# Fitting a helical minibinder to ApaG

A phenylalanine on a helix of the target offers its aromatic ring to the binder, beside a stretch of strands bearing serines, leucines and charged side chains. The target is the Co2+/Mg2+ efflux protein ApaG from Flavobacteriales, and its partner is a 93-residue minibinder. None of these designs has been made or assayed; structures and binding effects alike are predictions.

Target sequence: MTTALNSGIIISVDSRYEEKFSNPIAKLYLFSYGIRIENKNEGAIQLISRYWKITDSNTHEREVKGEGVIGEKPIIKPGESYTYRSSCDFTTDMGKMSGYYVMKNLESGLNFNVEIPEFSLIVPYKLN

Starting design: WREEFLEFLEELVKNGYDAIEALEALSEYSDEFSFDDLRFFIHRLEKLLERIERLYEETGDEEYENAKRIARVILVVIKDLLEEKESSSKSSR

Co-folded model of the target and the binder:
Amino acid sequence: MTTALNSGIIISVDSRYEEKFSNPIAKLYLFSYGIRIENKNEGAIQLISRYWKITDSNTHEREVKGEGVIGEKPIIKPGESYTYRSSCDFTTDMGKMSGYYVMKNLESGLNFNVEIPEFSLIVPYKLN
Amino acid sequence: WREEFLEFLEELVKNGYDAIEALEALSEYSDEFSFDDLRFFIHRLEKLLERIERLYEETGDEEYENAKRIARVILVVIKDLLEEKESSSKSSR
Repeated sequence: MTTALNSGIIISVDSRYEEKFSNPIAKLYLFSYGIRIENKNEGAIQLISRYWKITDSNTHEREVKGEGVIGEKPIIKPGESYTYRSSCDFTTDMGKMSGYYVMKNLESGLNFNVEIPEFSLIVPYKLN
Repeated sequence: WREEFLEFLEELVKNGYDAIEALEALSEYSDEFSFDDLRFFIHRLEKLLERIERLYEETGDEEYENAKRIARVILVVIKDLLEEKESSSKSSR
């Protein structure tokens, strides 16, 4: 689990290899990751968009940009948390992800970025 | 019911939603899908993928790259399910 505090927002990430949905012969290595976003600010915030930089161990990089997460633009009240899970596929057995969310402070109407801590995605047998 | 499940898959692909939910549903209900159902899903998703590739060529919209990746993940898993069903069917005595 990787945790970071930024702009009054705590982001925690956990990940795992999804062996049952992976197919190494087809060069598909699927991982899932869970994200917890805790709002320590005094005002409500809204998650507006996400940016991911995804780096494969063969040095291929890709970007994913999109509005919201999992089809939602959650509003997180002061002291509350929002949790979601998603997935990332690789053609090799390890890689990494990093990025940021664009958040909106609903009291001020101003947007701000919240960095997502970099985390590695490694098939367990590689860690031996 | 298979048309409804196809709509679910296509919406996930089109909106760039998480593939893991679709894969868990496929795994959970795999015994309820026939060989023909799985082939139907494969055919329709391959047609959707072709359409997404065309739309990317026409617009340059990067959202279509993510949709392509999601469709490919789902297709690999459905094809694996089909192969497992075929092997299980042939290996019974």

That phenylalanine is target F21, and at the start binder I20, L23, E24 and S27 of helix 2 surround it, along with V77 of helix 4. Helix 4 also runs past target N23, L28, R62 and D89, while a binder loop sets D18 against target S86 and S87. Each step applies one or more binder mutations to the best design so far.

## Helix 2 and target F21

Step 1 changes I to L at position 20, and predicted affinity is higher. The isoleucine lies against target E18 and F21; the leucine keeps F21, leaves E18 and reaches R85 and S86. Moving the branch point away from the backbone may improve the fit, and leucine generally suits a helix better. L20 is carried forward.

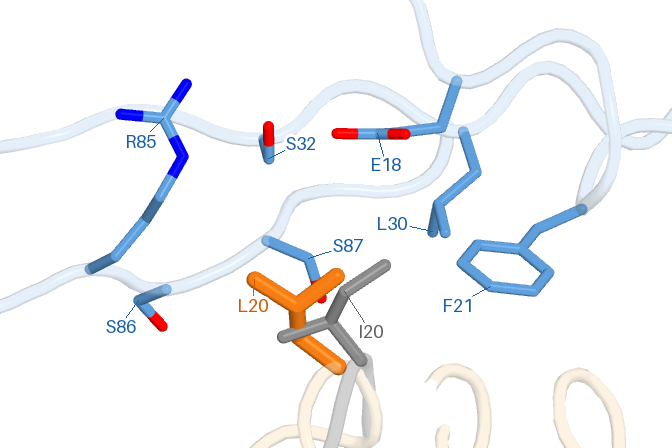
I to L at position 20, with the old side chain in gray, the new in orange, and target residues including E18, F21, R85 and S86 in blue. The close-ups each come from a single predicted structure, whose polar contacts are dashed; only those that persist from model to model count as bonds in the text.

Step 2 changes E to Y at position 24, and predicted binding is about the same. Both side chains rest on target F21, and the tyrosine adds a hydrogen bond to target R16. An exposed hydrogen bond competes with water, which may explain the lack of gain. E24 stays.

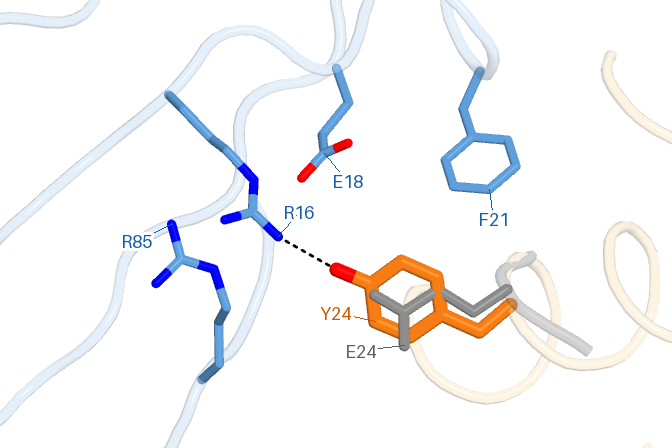
E to Y at position 24, near target R16 and F21.

Step 3 combines L to A at position 23, E to P at position 24, S to W at position 27 and N to E at position 66. Predicted affinity is far lower. The binder can no longer be placed reliably on the target. The original residues at 23, 24 and 27 all touch target F21, while N66 grazes target V64. A shrunken side chain, a proline within a helix and a bulky tryptophan could each disrupt that packing. The set is dropped.

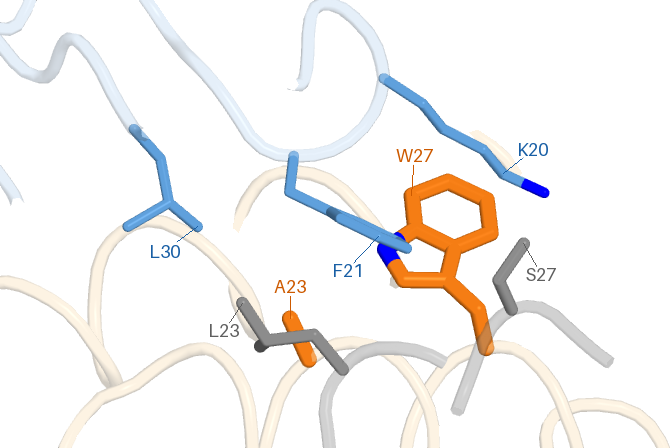
S to W at position 27 and L to A at position 23, with target K20, F21 and L30.

Step 4 changes Y to H at position 17, D to N at position 18, L to M at position 23 and V to Y at position 73. Together they are expected to hurt badly. Beforehand, Y17 meets target G71, D18 hydrogen-bonds to target S86 and S87, L23 touches target F21, and V73 sits on target L28 and D89. Afterward the model settles on no dependable arrangement, so new contacts cannot be read. None of the mutations is kept.

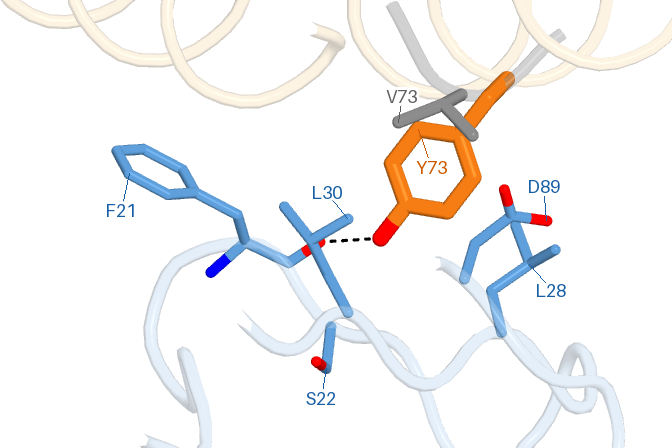
V to Y at position 73, among target L28, L30 and D89.

Step 5 changes only L to M at position 23, and predicted binding is far weaker. Leucine presses against target F21, whereas with methionine the whole placement becomes uncertain. Both are hydrophobic, so the compact, branched shape of leucine seems to matter. This mutation could by itself account for step 4, though that does not clear its companions. L23 stays.

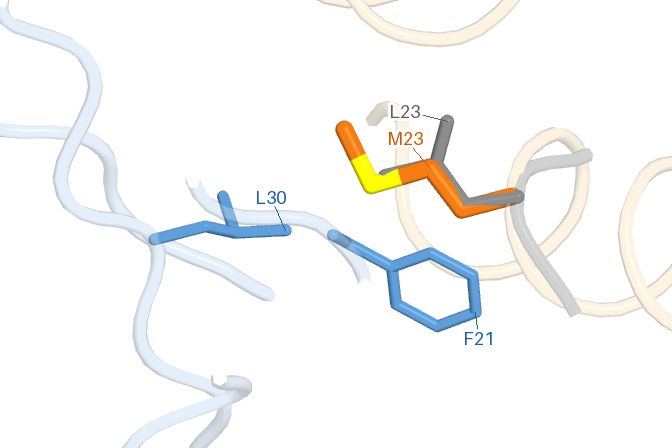
L to M at position 23, beside target F21 and L30.

## Helices 2 and 4 across the site

Step 6 pairs S to R at position 27 with R to H at position 69, and the pair is expected to help. R27 keeps the contact with target F21 and adds a hydrogen bond to the backbone of target K20. The old R69 forms a salt bridge with target D89 but crowds the positive target R62; H69 hydrogen-bonds to both. Binder V73 also shifts from target L28 to L30. Relief of charge repulsion is a plausible contribution, but the two mutations are not separated. Both are carried forward.

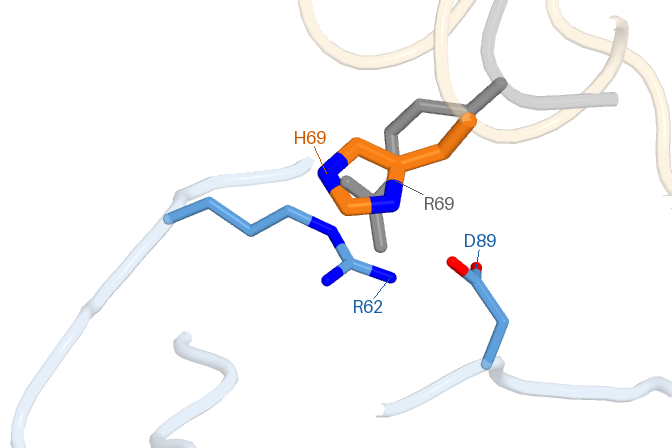
R to H at position 69, with target R62 and D89.

Step 7 changes E to A at position 21, H to S at position 43, E to N at position 65 and V to Y at position 77. Predicted binding is stronger. Binder positions 21 and 43 have no lasting target contact before or after, and 65 only brushes target R62. Y77, like the valine, touches target F21, and its ring may cover more of it, although no single mutation can take the credit. Elsewhere, R27 trades its hydrogen bond to target K20 for packing, and V76 loses target A26. All four join the best design so far.

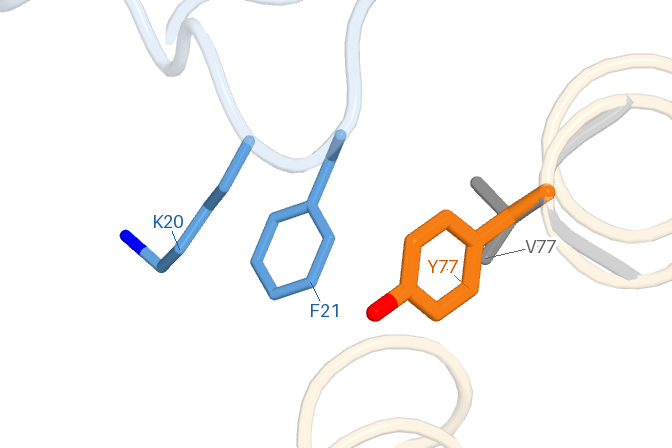
V to Y at position 77, next to target K20 and F21.

## The binder loop and the helical face

Step 8 changes D to T at position 18, L to F at position 23, N to I at position 66 and V to G at position 76. Predicted affinity is much lower. No trustworthy complex emerges. The mutations replace residues that engage target S86 and S87 (D18), F21 (L23), V64 (N66), and N23 and L28 (V76). Losing L23 is a likely cause, and glycine may also loosen helix 4. The set is discarded.

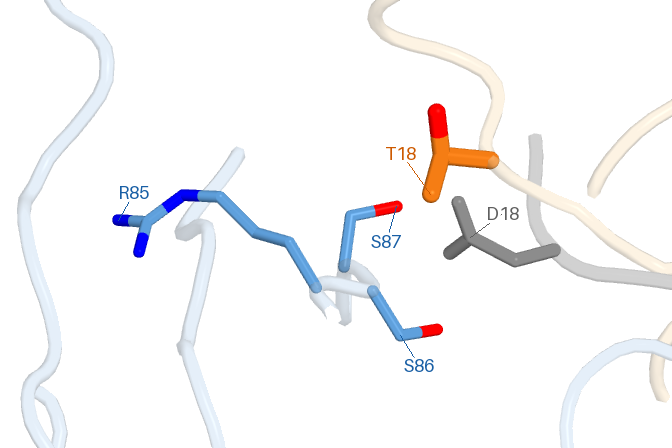
D to T at position 18, facing target R85, S86 and S87.

Step 9 brings D to E at position 18, L to K at position 23, Y to R at position 77 and D to Q at position 80. These are expected to hurt severely. The binder's position on the target is again unresolved. Two side chains that cover target F21 become positively charged, probably a poor trade in a nonpolar patch. The residues hydrogen-bonding to target S86, S87 and N23 also grow longer. Nothing is carried forward.

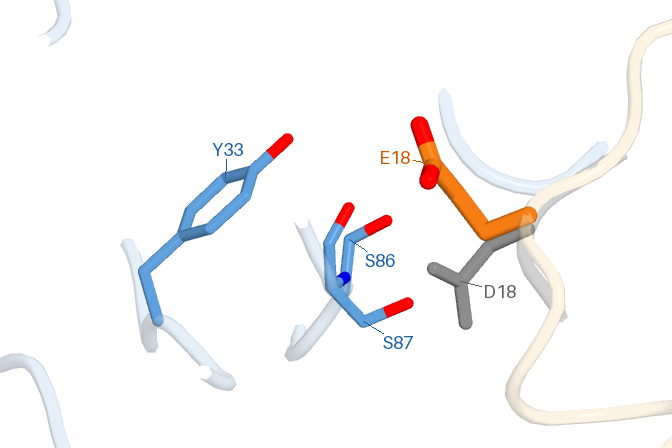
D to E at position 18, with target Y33, S86 and S87.

Step 10 changes D to N at position 18, L to F at position 23, E to R at position 62 and D to L at position 80. Predicted binding is much weaker. N18 touches target S86 but lacks the aspartate's hydrogen bonds, and L80 leans on target N23 and A26 without the bond to N23. F23 spreads from target F21 to L28 and L30. Binder R62 gains a salt bridge to target E63 but approaches the like-charged K65. Meanwhile binder R27, R72 and V73 lose their contacts with target K20, A26 and L30, respectively. The added packing apparently does not repay these losses, and the set is dropped.

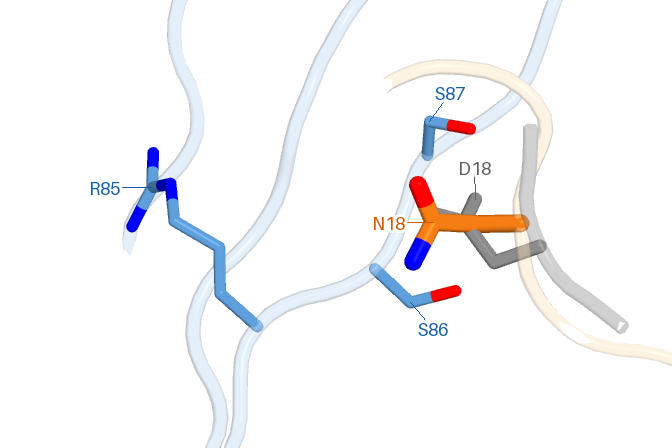
D to N at position 18, alongside target R85, S86 and S87.

## Helix 4 and the polar margins

Step 11 changes V to F at position 76, and predicted affinity is lower. The ring keeps valine's contacts with target N23 and L28 and adds A26. However, binder R72 loses its hydrogen bond to the backbone of target A26, and D80 loses its bond to target N23. The larger side chain may hold its neighbors away from their partners. V76 stays.

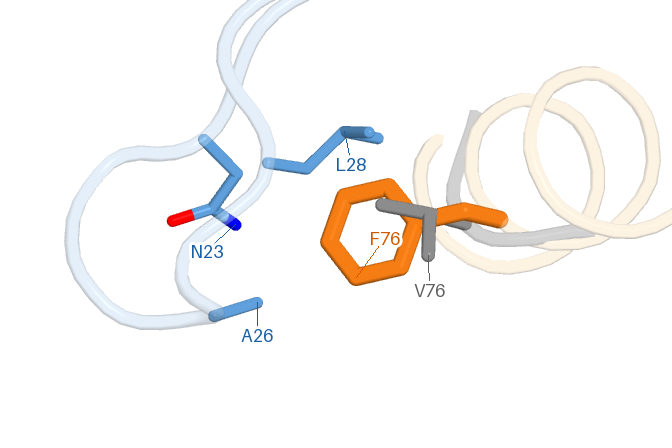
V to F at position 76, against target N23, A26 and L28.

Step 12 combines G to A at position 16, D to S at position 18, V to S at position 73 and I to T at position 78. Predicted affinity is essentially unchanged. A16 makes a backbone hydrogen bond to target R50, S18 still bonds to target S86 and S87, and L20 picks up contacts with target S32, S86 and S87. S73 only skims target L30 and D89, where valine sits firmly, and position 78 remains out of steady contact. Gains and losses may cancel. The set is not adopted.

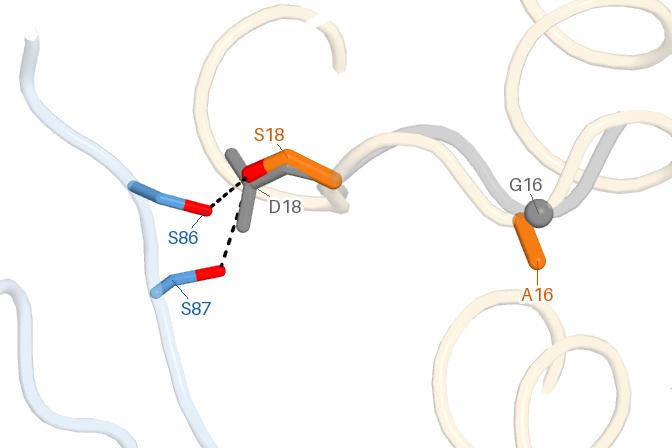
D to S at position 18 and G to A at position 16, with target S86 and S87.

Step 13 changes E to R at position 11 and N to E at position 66, which is expected to make little difference. Position 11, in helix 1, has no stable target contact either way. E66 still touches target V64 and adds a salt bridge to target R62, whose benefit may be offset by the cost of shedding water. Neither is kept.

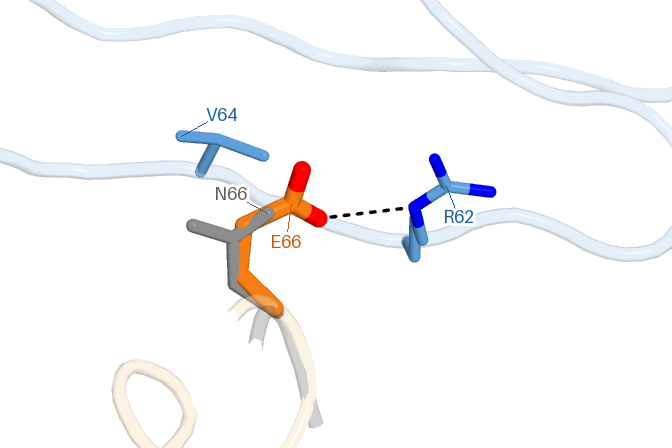
N to E at position 66, near target R62 and V64.

Step 14 pairs D to S at position 18 with E to V at position 62, and predicted binding holds about level. Serine retains the hydrogen bonds to target S87 and touches S86 without bonding to it. V62 rests on target K65, whereas the glutamate hardly reaches target E63. With the loop still anchored, the changes seem minor, and the best design so far stands.

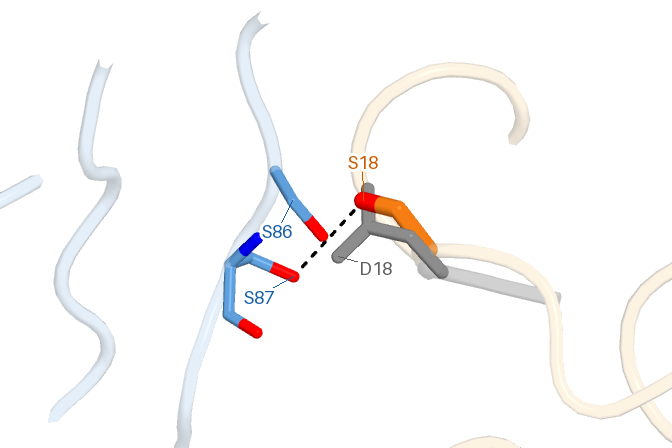
D to S at position 18, beside target S86 and S87.

Step 15 changes E to N at position 62, R to L at position 72, V to H at position 76 and D to Q at position 80. Predicted binding is weaker. H76 keeps valine's packing partners and adds a hydrogen bond to target N23, but Q80 loses the aspartate's bond to that residue, and L72 gives up the bond to the backbone of target A26. Position 62 stays marginal. The same hydrogen bonds vanish in step 11, suggesting that they matter. The set is discarded.

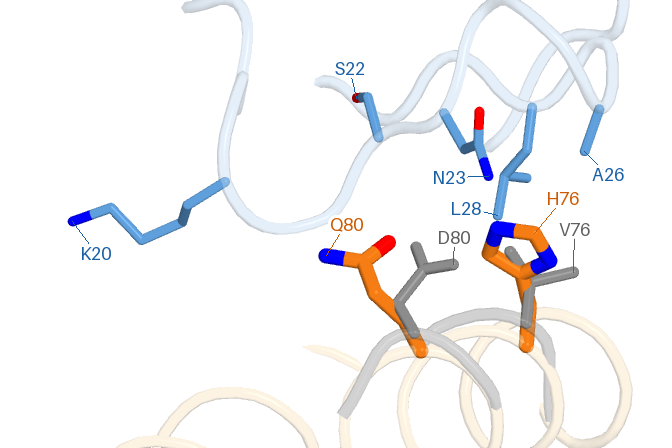
V to H at position 76 and D to Q at position 80, with target N23, A26 and L28.

Step 16 changes E to V at position 62 alone, with little effect on predicted affinity. A glancing contact with target E63 again gives way to packing against target K65. This part of helix 4 appears to contribute little with either residue, and E62 stays.

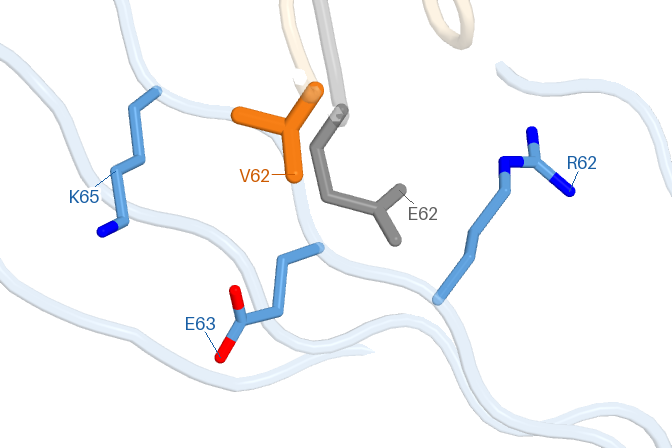
E to V at binder position 62, near target R62, E63 and K65.

## Target S87 and K20

Step 17 changes D to S at position 18 alone, and predicted binding is comparable. The hydrogen bond to target S86 goes, but those to target S87, including its backbone, remain. A small hydrogen-bonding group seems sufficient here, even without a negative charge. D18 is retained.

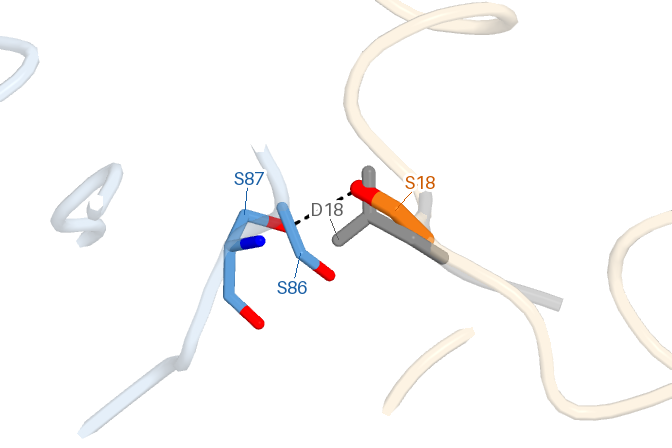
D to S at position 18, facing target S86 and S87.

Step 18 changes R to E at position 27, which is expected to neither help nor hurt appreciably. Both residues lie along target K20 and F21, and glutamate adds a salt bridge to K20. Tolerance of a charge reversal suggests that the shared packing matters more than the sign. R27 stays.

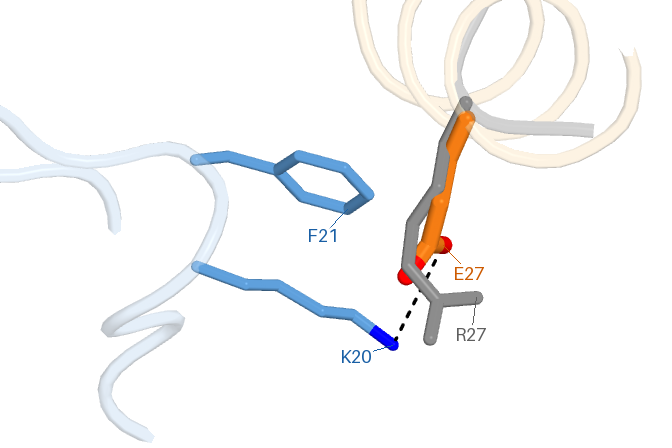
R to E at position 27, with target K20 and F21.

## The whole interface

The best design overall comes from step 7 and carries the mutations of steps 1, 6 and 7: L20, A21, R27, S43, N65, H69 and Y77. Its predicted affinity is far higher than that of the starting design, and its interface is modelled with confidence.

Final design: WREEFLEFLEELVKNGYDALAALEALREYSDEFSFDDLRFFISRLEKLLERIERLYEETGDEEYNNAKHIARVILVYIKDLLEEKESSSKSSR

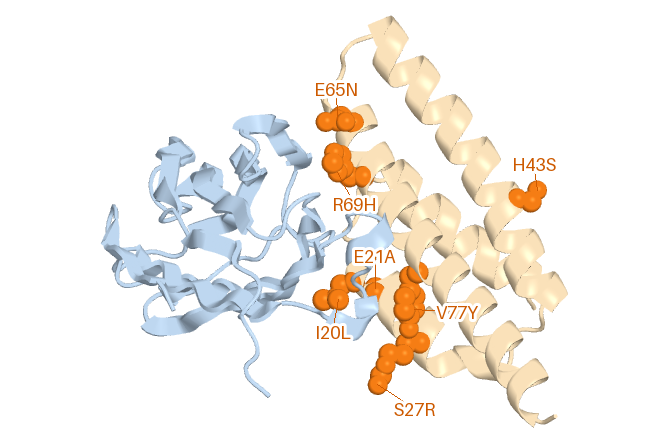
The final complex, with the target in pale blue, the binder in pale orange and side chains that differ from the start as orange spheres.

The predictions favor a close, largely nonpolar fit around target F21, with leucines at binder positions 20 and 23. Every replacement of L23 comes with far weaker predicted binding, although only methionine is tried alone. Y77 and a long side chain at 27 complete this patch, each having arrived in a favorable group of mutations.

Around that core, the models favor D or S at binder position 18 to bond with target S87, and a compact V76 that leaves R72 and D80 within reach of target A26 and N23. Beside target R62 and D89, histidine at 69 appears suitable, though its effect is not isolated. The changes to avoid are reshaping position 23, adding bulk at 76 and sacrificing these hydrogen bonds. Extra polar contacts from positions 24, 27 and 66, as in steps 2, 18 and 13, bring no clear predicted gain.